# Editing a minibinder against FimV

The target is the type IV pilus assembly protein FimV from Accumulibacter sp., possibly a single domain of it.

Target sequence: MGYGRDSQAEEILLDTKHKDPGRHAIHLKLLEMYLAHTDAKPFLALAQELRAATGGVGADWEKAASMGRQLAPDNPLFGNPASHG

Starting binder sequence: SREEAIRRIVRRIFEGLDPELVEIYIDILPKTPSLVEVFRKIRALVNLAGVTLDMAEKVAEGLEEVKGLASEEELRELRRIVEEVKEEARARQ

Here is the predicted structure of the unmutated complex.
């Protein structure tokens, strides 16, 4: 796993997300990359963006939340939706 | 056309990977204005995927398919990019 080399791939995916923000597959691929590198800050920022876009529900959000629980199991962002509703 | 040729080589390079990623790459790479930048992006994306010797060979074959679209200066840079892809694939053996 390269440390500096994936920054070019990150830039490509971020540019694509900016141009087509409704394509949540891009969000999910970026989250997978951040999880693989244990980059918690960019992961959490992007996950919050996706939660806002999906309303915290649906298949795209559940995939992201599952990754988030691997990264930060105690973070309530990724917990059960009804825990303090 | 240039875009069609780029789509074809990208499809070959990334076949067998996550179909969602391949769809993204096919959408973005043909829109890139410079052939050198296309291959710089290909290099970054194959490295993200964990480039194999098979992928590196397909990148080299892709250069041969599109080299007629490149100036001599561009070809020098494109060949350097392909060599870097090959070196990375060998290093990951």
């Amino acid at each position: 796993m390269g440390y500096g080399r994936d920054s070019q791939a990150e830039e490509i995916l971020l540019d694509t997300k900016h141009k087509d923000p409704g394509r949540h597959a891009i969000h999910l691929k970026l989250l997978e990359m951040y999880l693989a590198h244990t980059d918690a800050k960019p992961f959490l920022a992007l996950a919050q963006e996706l939660r806002a876009a999906t309303g915290g529900v649906g298949a795209d959000w559940e995939k992201a939340a599952s990754m988030g629980r691997q990264l930060a199991p105690d973070n309530p962002l990724f917990g059960n939706p009804a825990s303090h509703g | 056309s240039r875009e069609e040729a780029i789509r074809r080589i990208v499809r070959r390079i990334f076949e067998g990977l996550d179909p969602e990623l391949v769809e993204i790459y096919i959408d973005i790479l043909p829109k890139t204005p410079s052939l050198v930048e296309v291959f710089r992006k290909i290099r970054a994306l194959v490295n993200l995927a964990g480039v194999t010797l098979d992928m590196a060979e397909k990148v080299a074959e892709g250069l041969e398919e599109v080299k007629g679209l490149a100036s001599e200066e561009e070809l020098r840079e494109l060949r350097r990019i392909v060599e870097e892809v090959k070196e990375e694939a060998r290093a990951r053996q």

All structures and binding effects described here are predicted by computation, and none has been measured.

## The binder's second helix

Does the binder edit p.Ile24Leu weaken binding?

Result: Yes, it is predicted to, so the starting design remains the incumbent, the best design so far. Its Ile24, in helix 2, rests against the target's Arg23 and Ile26. Leucine is just as hydrophobic but branches farther from the backbone. The mutant cannot be placed reliably on the target, so its contacts are unknown.

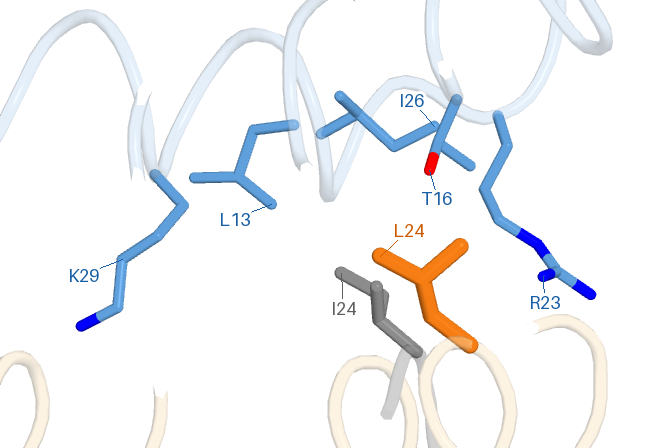
The p.Ile24Leu edit near target Leu13, Thr16, Arg23, Ile26 and Lys29, with the old side chain gray, the new one orange and target residues blue. In every panel, a dashed line is a polar contact in that particular model; the text counts only contacts that most of the models share.

How does the p.Leu21Gln mutant compare with the incumbent in affinity?

Result: Its predicted affinity falls short, and the edit is dropped. Binder Leu21 lies against target Lys29, whose long hydrocarbon stem can suit a nonpolar neighbour. A polar amide may fit less well there, though the mutant yields no dependable model of the complex to confirm this.

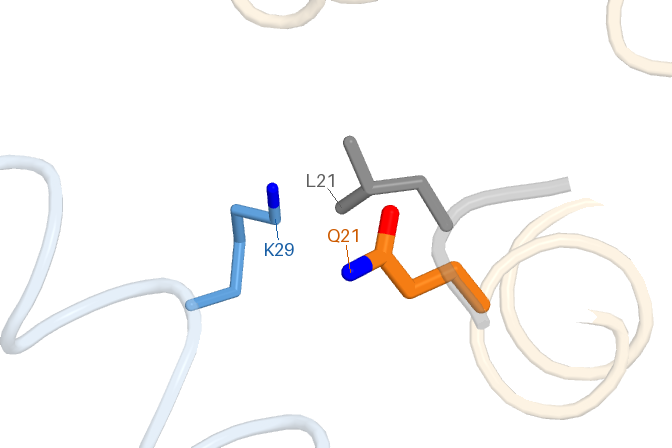
The p.Leu21Gln edit with target Lys29.

What consequence does p.Glu23Arg have for binding?

Result: Predicted binding becomes much stronger, and this mutant is the new incumbent. Binder Glu23 has no stable contact with the target, and the arginine replacing it only grazes the target's own Arg23. So faint a contact, between like charges, does not explain the large gain.

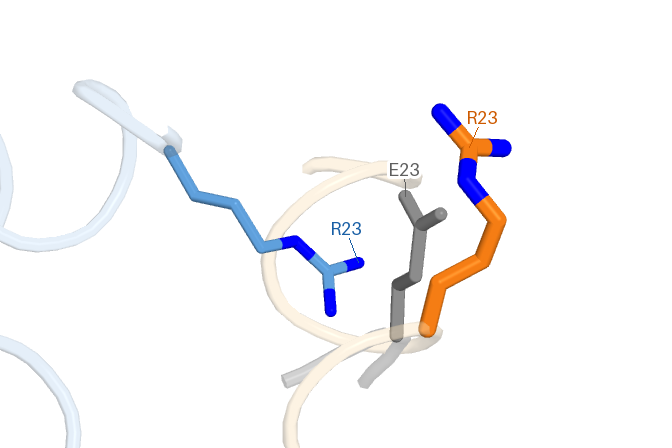
The binder's p.Glu23Arg edit with the target's Arg23.

## The third and fifth helices

Would p.Ala49Glu likely compromise the binder's hold on the target?

Result: Unlikely; the hold is predicted to tighten, and Glu49 joins Arg23 in the incumbent. Ala49, in binder helix 3, makes no lasting contact. The longer glutamate reaches target Lys29, lies against it and forms a salt bridge. This new pairing of opposite charges probably accounts for the gain.

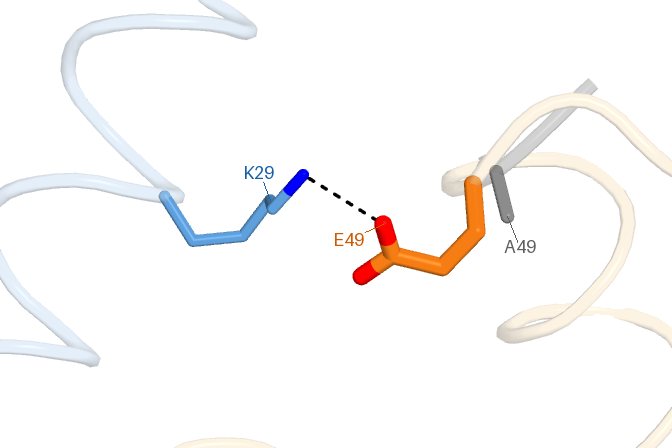
The p.Ala49Glu edit with target Lys29.

How does p.Glu88Arg look for binding?

Result: Poor; predicted binding deteriorates, and the incumbent stands. Glu88, in binder helix 5, forms a salt bridge with Arg5 in a target loop. Arginine puts a positive charge there instead, plausibly turning attraction into repulsion. A new contact between binder Leu48 and target Leu13 does not make up the loss.

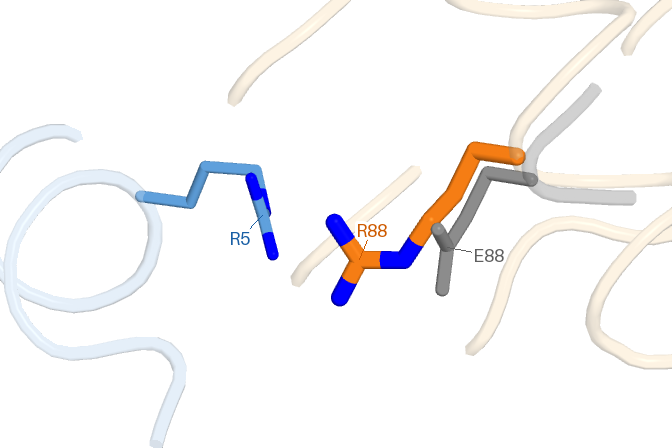
The p.Glu88Arg edit with target Arg5.

Does the p.Arg92Leu mutant lose affinity for the target?

Result: Yes, it is predicted to, and the edit is discarded. Arg92, near the end of binder helix 5, sits close to the like-charged target Arg5, while leucine has no regular contact. Removing an apparent repulsion might seem helpful, so the contacts leave this loss unexplained.

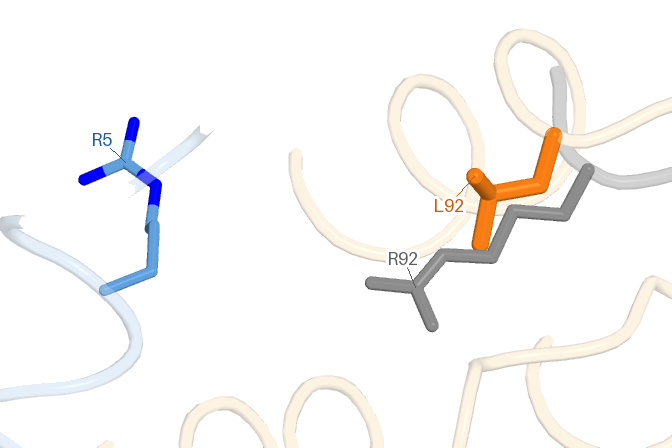
The p.Arg92Leu edit with target Arg5.

Does p.Arg92Lys weaken binding?

Result: Yes, modelled binding weakens, and the binder keeps Arg92. Lysine retains the positive charge but, unlike arginine, does not stay near target Arg5 or engage another target residue. Since both leucine and lysine do worse, charge alone seems not to explain the preference for arginine.

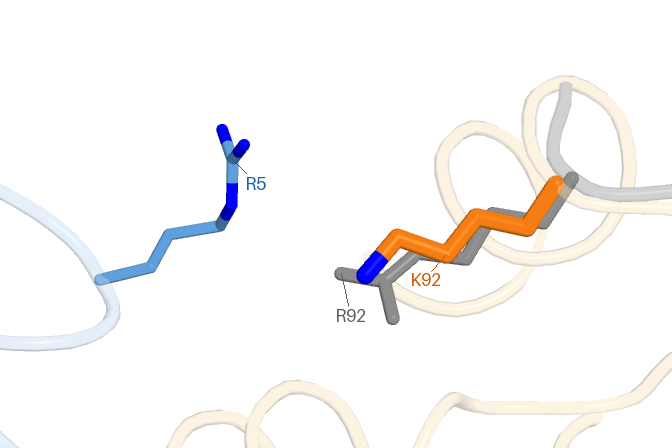
The p.Arg92Lys edit with target Arg5.

How does the p.Leu48Val mutant measure up to the incumbent?

Result: It falls far short in predicted affinity and is rejected. Leu48, in binder helix 3, nestles against target Ala9, Lys29 and Met33. The shorter valine keeps the first two contacts but loses Met33, suggesting that this largely nonpolar patch needs leucine's reach. Valine is also less suited to a helix.

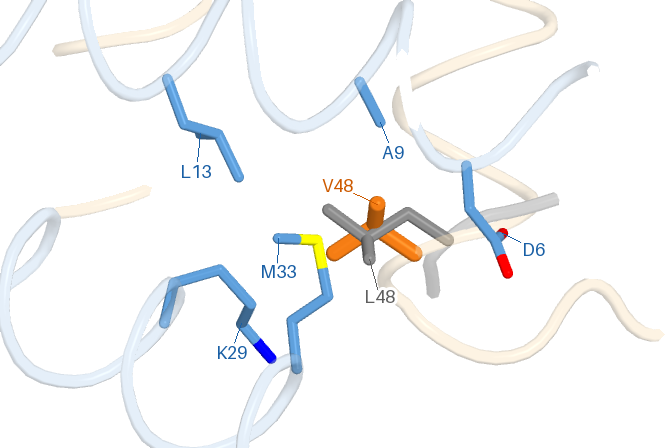
The p.Leu48Val edit among target Asp6, Ala9, Leu13, Lys29 and Met33.

## In and around the central helices

What consequence does p.Ile24Leu have now that the binder carries Arg23 and Glu49?

Result: Predicted binding becomes stronger, and Leu24 enters the incumbent. Like isoleucine, it touches target Arg23 and Ile26. Elsewhere, binder Leu48 gains a contact with target Asp6, while binder Leu45 loses its contact with target Ile12, hinting at a small shift in fit. The same edit did worse in the starting design, so its value appears to depend on the surrounding sequence.

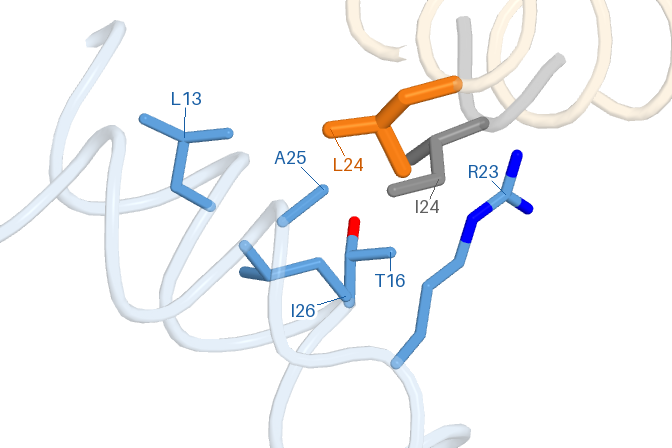
The p.Ile24Leu edit near target Leu13, Thr16, Arg23, Ala25 and Ile26.

Would p.Pro30Val together with p.Glu64Asp likely compromise the binder's hold?

Result: Unlikely; the modelled hold tightens, and both edits are carried forward. Neither position 30 in binder helix 2 nor position 64 in helix 4 contacts the target consistently, before or after. Replacing a proline could alter the helix, but the contacts offer no explanation, and neither edit can be credited alone.

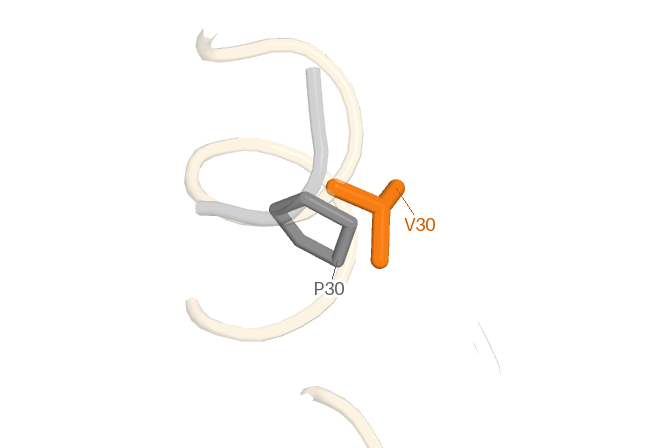
The p.Pro30Val edit, with no target residue close enough to draw.

How does p.Ala44Asn look for binding?

Result: Unfavorable; predicted binding declines, and Ala44 stays. This small residue in binder helix 3 fits against target Gln8 and Ala9. Asparagine retains only Gln8, suggesting that a larger, polar side chain sits poorly against the target helix here.

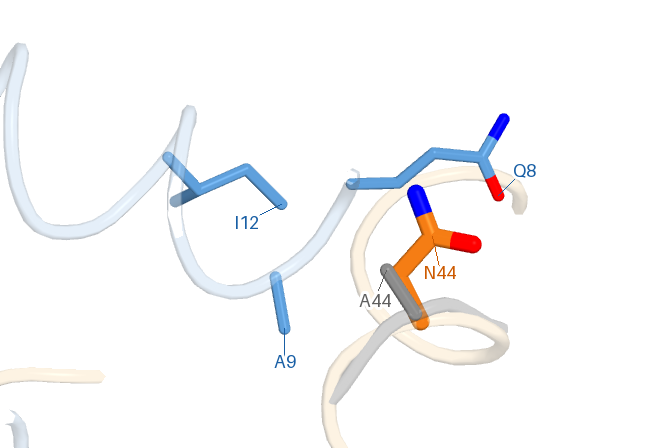
The p.Ala44Asn edit near target Gln8, Ala9 and Ile12.

Does the p.Leu21Ile mutant lose affinity?

Result: No, predicted affinity is roughly preserved, and the incumbent is unchanged. Isoleucine leans on target Lys29 just as binder Leu21 does. Given the earlier loss with glutamine, nonpolar character may matter more here than exact shape.

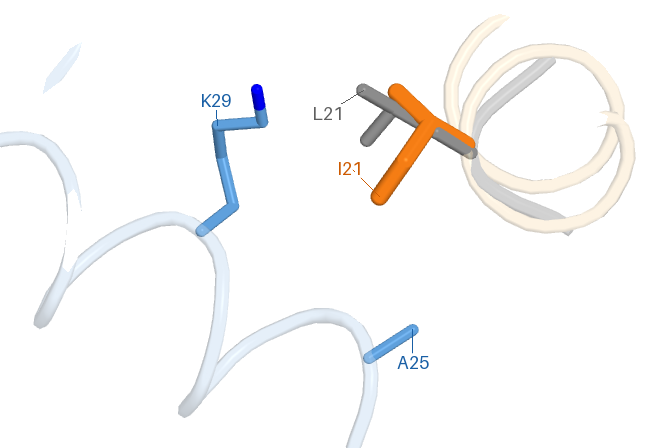
The p.Leu21Ile edit near target Ala25 and Lys29.

Does combining p.Leu21Phe with p.Glu88Val weaken binding?

Result: No, predicted binding looks about the same, and neither edit is adopted. Binder Leu21 touches only target Lys29, whereas the phenylalanine ring also reaches Ala25, Leu28 and Glu32. Binder Glu88 no longer holds a steady target contact in this incumbent, and valine makes none either. Binder Asp27 gains packing against target Arg23. The broader contact brings no net benefit, although the two edits could mask each other's effects.

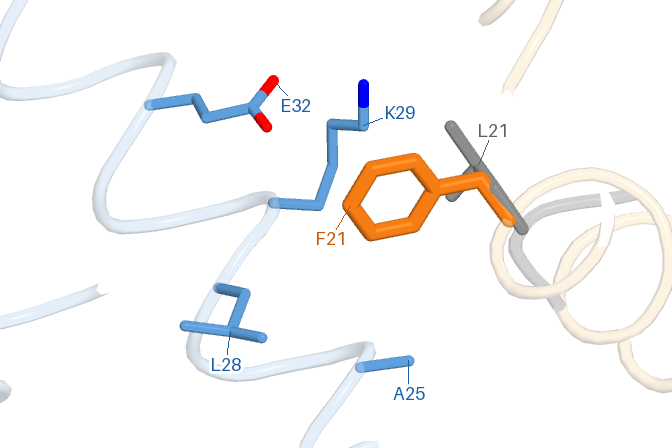
The p.Leu21Phe edit with target Ala25, Leu28, Lys29 and Glu32.

How does the p.Glu20Arg mutant compare with the incumbent?

Result: It trails in predicted affinity, so Glu20 stays. Both side chains rest on target Ala25 from binder helix 2. Arginine adds a salt bridge to target Asp60 but also comes close to the positive target Lys63. That repulsion may outweigh the new bridge.

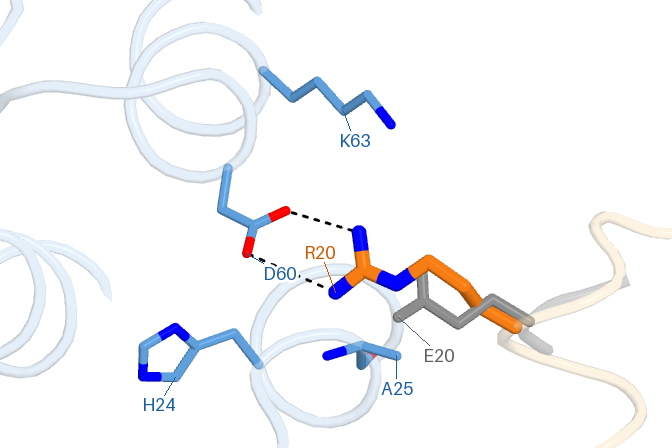
The p.Glu20Arg edit near target His24, Ala25, Asp60 and Lys63.

What consequence do p.Ile28His and p.Lys41Ile have together?

Result: Predicted binding becomes much weaker, and both are discarded. In the incumbent, Ile28 of helix 2 meets target Ile12 and Thr16, and Lys41 of helix 3 also lies against Ile12. The mutant has no trustworthy bound position. The more polar histidine may disrupt this hydrophobic contact, but either edit, or both, could be responsible.

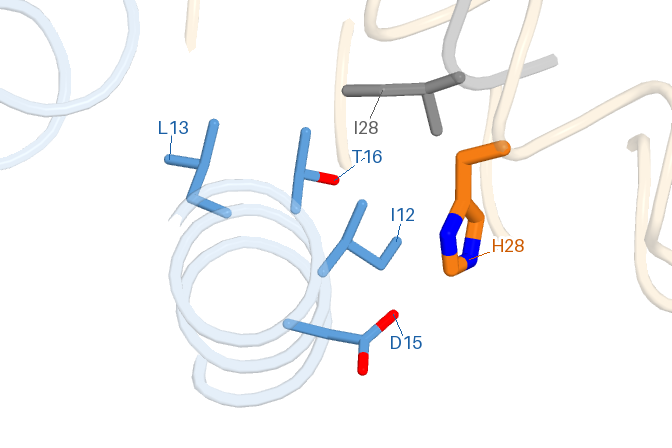
The p.Ile28His edit near target Ile12, Leu13, Asp15 and Thr16.

Would p.Glu20Tyr with p.Leu48Met likely compromise the hold on the target?

Result: Yes, the predicted hold is severely compromised, and the incumbent stands. Binder Glu20 touches target Ala25, while binder Leu48 contacts target Asp6, Ala9, Lys29 and Met33. With a bulky ring at one position and a flexible, unbranched chain at the other, the complex cannot be modelled with confidence. The loss cannot be assigned to either edit alone.

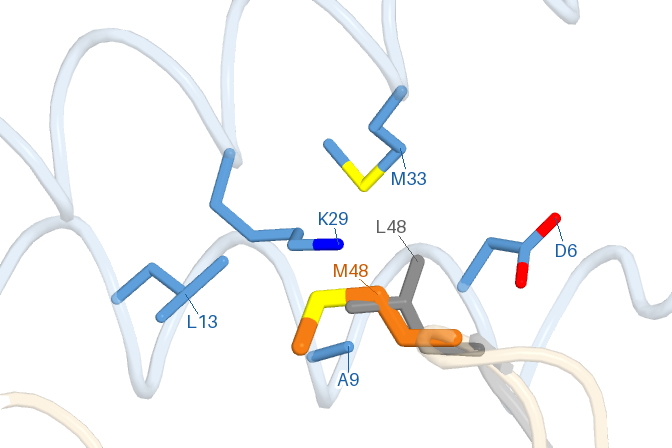
The p.Leu48Met edit among target Asp6, Ala9, Leu13, Lys29 and Met33.

How does p.Asp27Thr look for binding?

Result: Very poor; predicted binding drops steeply, and Asp27 is retained. This aspartate in binder helix 2 forms a salt bridge with Arg23 in a target loop. Uncharged threonine merely brushes that arginine, so losing the charge pair is the likely cause.

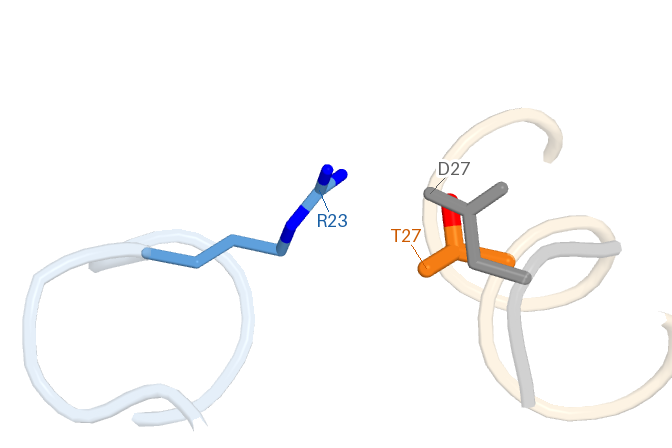
The p.Asp27Thr edit with target Arg23.

Does the p.Pro33Glu mutant lose affinity?

Result: No, computed affinity is about the same, and the edit is not taken up. Position 33 lies in a binder loop, where neither proline nor glutamate engages the target steadily, which fits the neutral outcome.

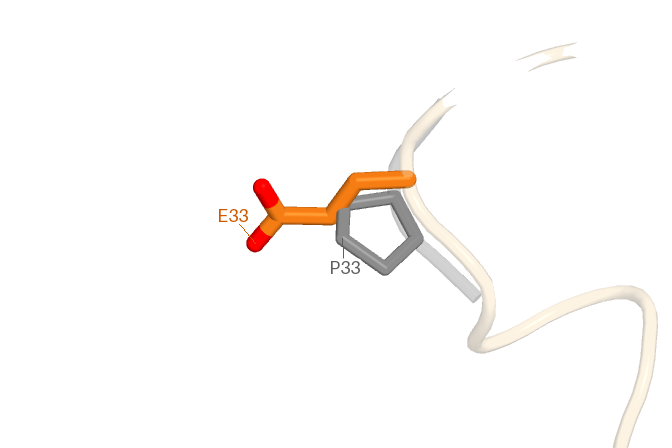
The p.Pro33Glu edit, with no target residue near enough to show.

Does pairing p.Lys41Ala with p.Leu48Gln weaken binding?

Result: Yes, greatly, according to the prediction, and the incumbent is kept. Binder Lys41 lies against target Ile12, which alanine scarcely reaches. Glutamine at binder position 48 keeps leucine's contacts with target Ala9 and Met33 but loses Asp6 and Lys29. Binder Asp27 gains packing against target Arg23, without rescuing the mutant. Reduced hydrophobic packing at either edited position could explain the loss.

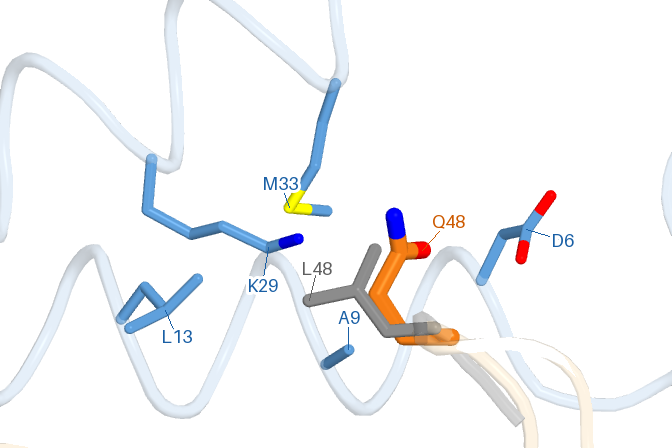
The p.Leu48Gln edit among target Asp6, Ala9, Leu13, Lys29 and Met33.

## The whole interface

The best design carries p.Glu23Arg, p.Ile24Leu, p.Pro30Val, p.Ala49Glu and p.Glu64Asp. It is predicted to bind far better than the starting design, with a confidently modelled interface.

Final binder sequence: SREEAIRRIVRRIFEGLDPELVRLYIDILVKTPSLVEVFRKIRALVNLEGVTLDMAEKVAEGLDEVKGLASEEELRELRRIVEEVKEEARARQ

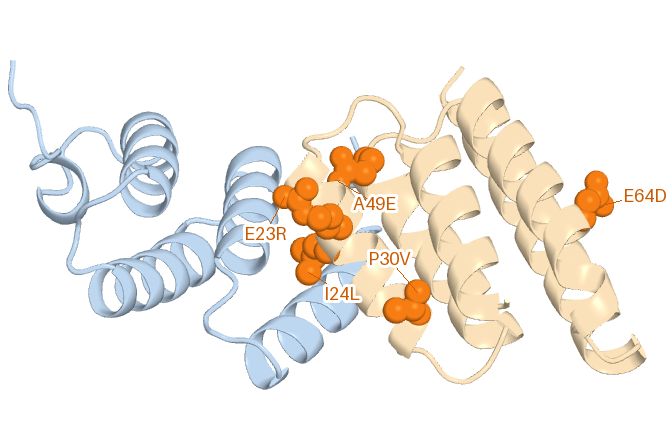
The final complex, with the target pale blue, the binder pale orange and side chains that differ from the start as orange spheres.

What does this target want from a binder?

The predictions favor close nonpolar packing from binder helices 2 and 3. Leucine at 48 reaches target Ala9 and Met33 as well as Asp6 and Lys29, and every mutant replacing it does far worse, though only valine is tested alone. Small Ala44 suits target Gln8 and Ala9. Ile28 and Lys41 cover target Ile12, with support only from paired edits. Position 21 appears to want a hydrophobic side chain against target Lys29. At 24, beside target Arg23, Ala25 and Ile26, leucine is favored in the binder carrying Arg23 and Glu49.

The predictions also favor acidic partners for the target's positive residues: Asp27 for target Arg23 and Glu49 for target Lys29. The binder's arginines at 23 and 92 and its Val30 and Asp64 pair are preferred for reasons the contacts do not reveal.

The changes to avoid, on these predictions, are shortening Leu48, removing the charge of Asp27, placing polar amides at 21 or 44, replacing Arg92 with leucine or lysine, and introducing arginine at 20 or 88, where it approaches the target's own positive charges.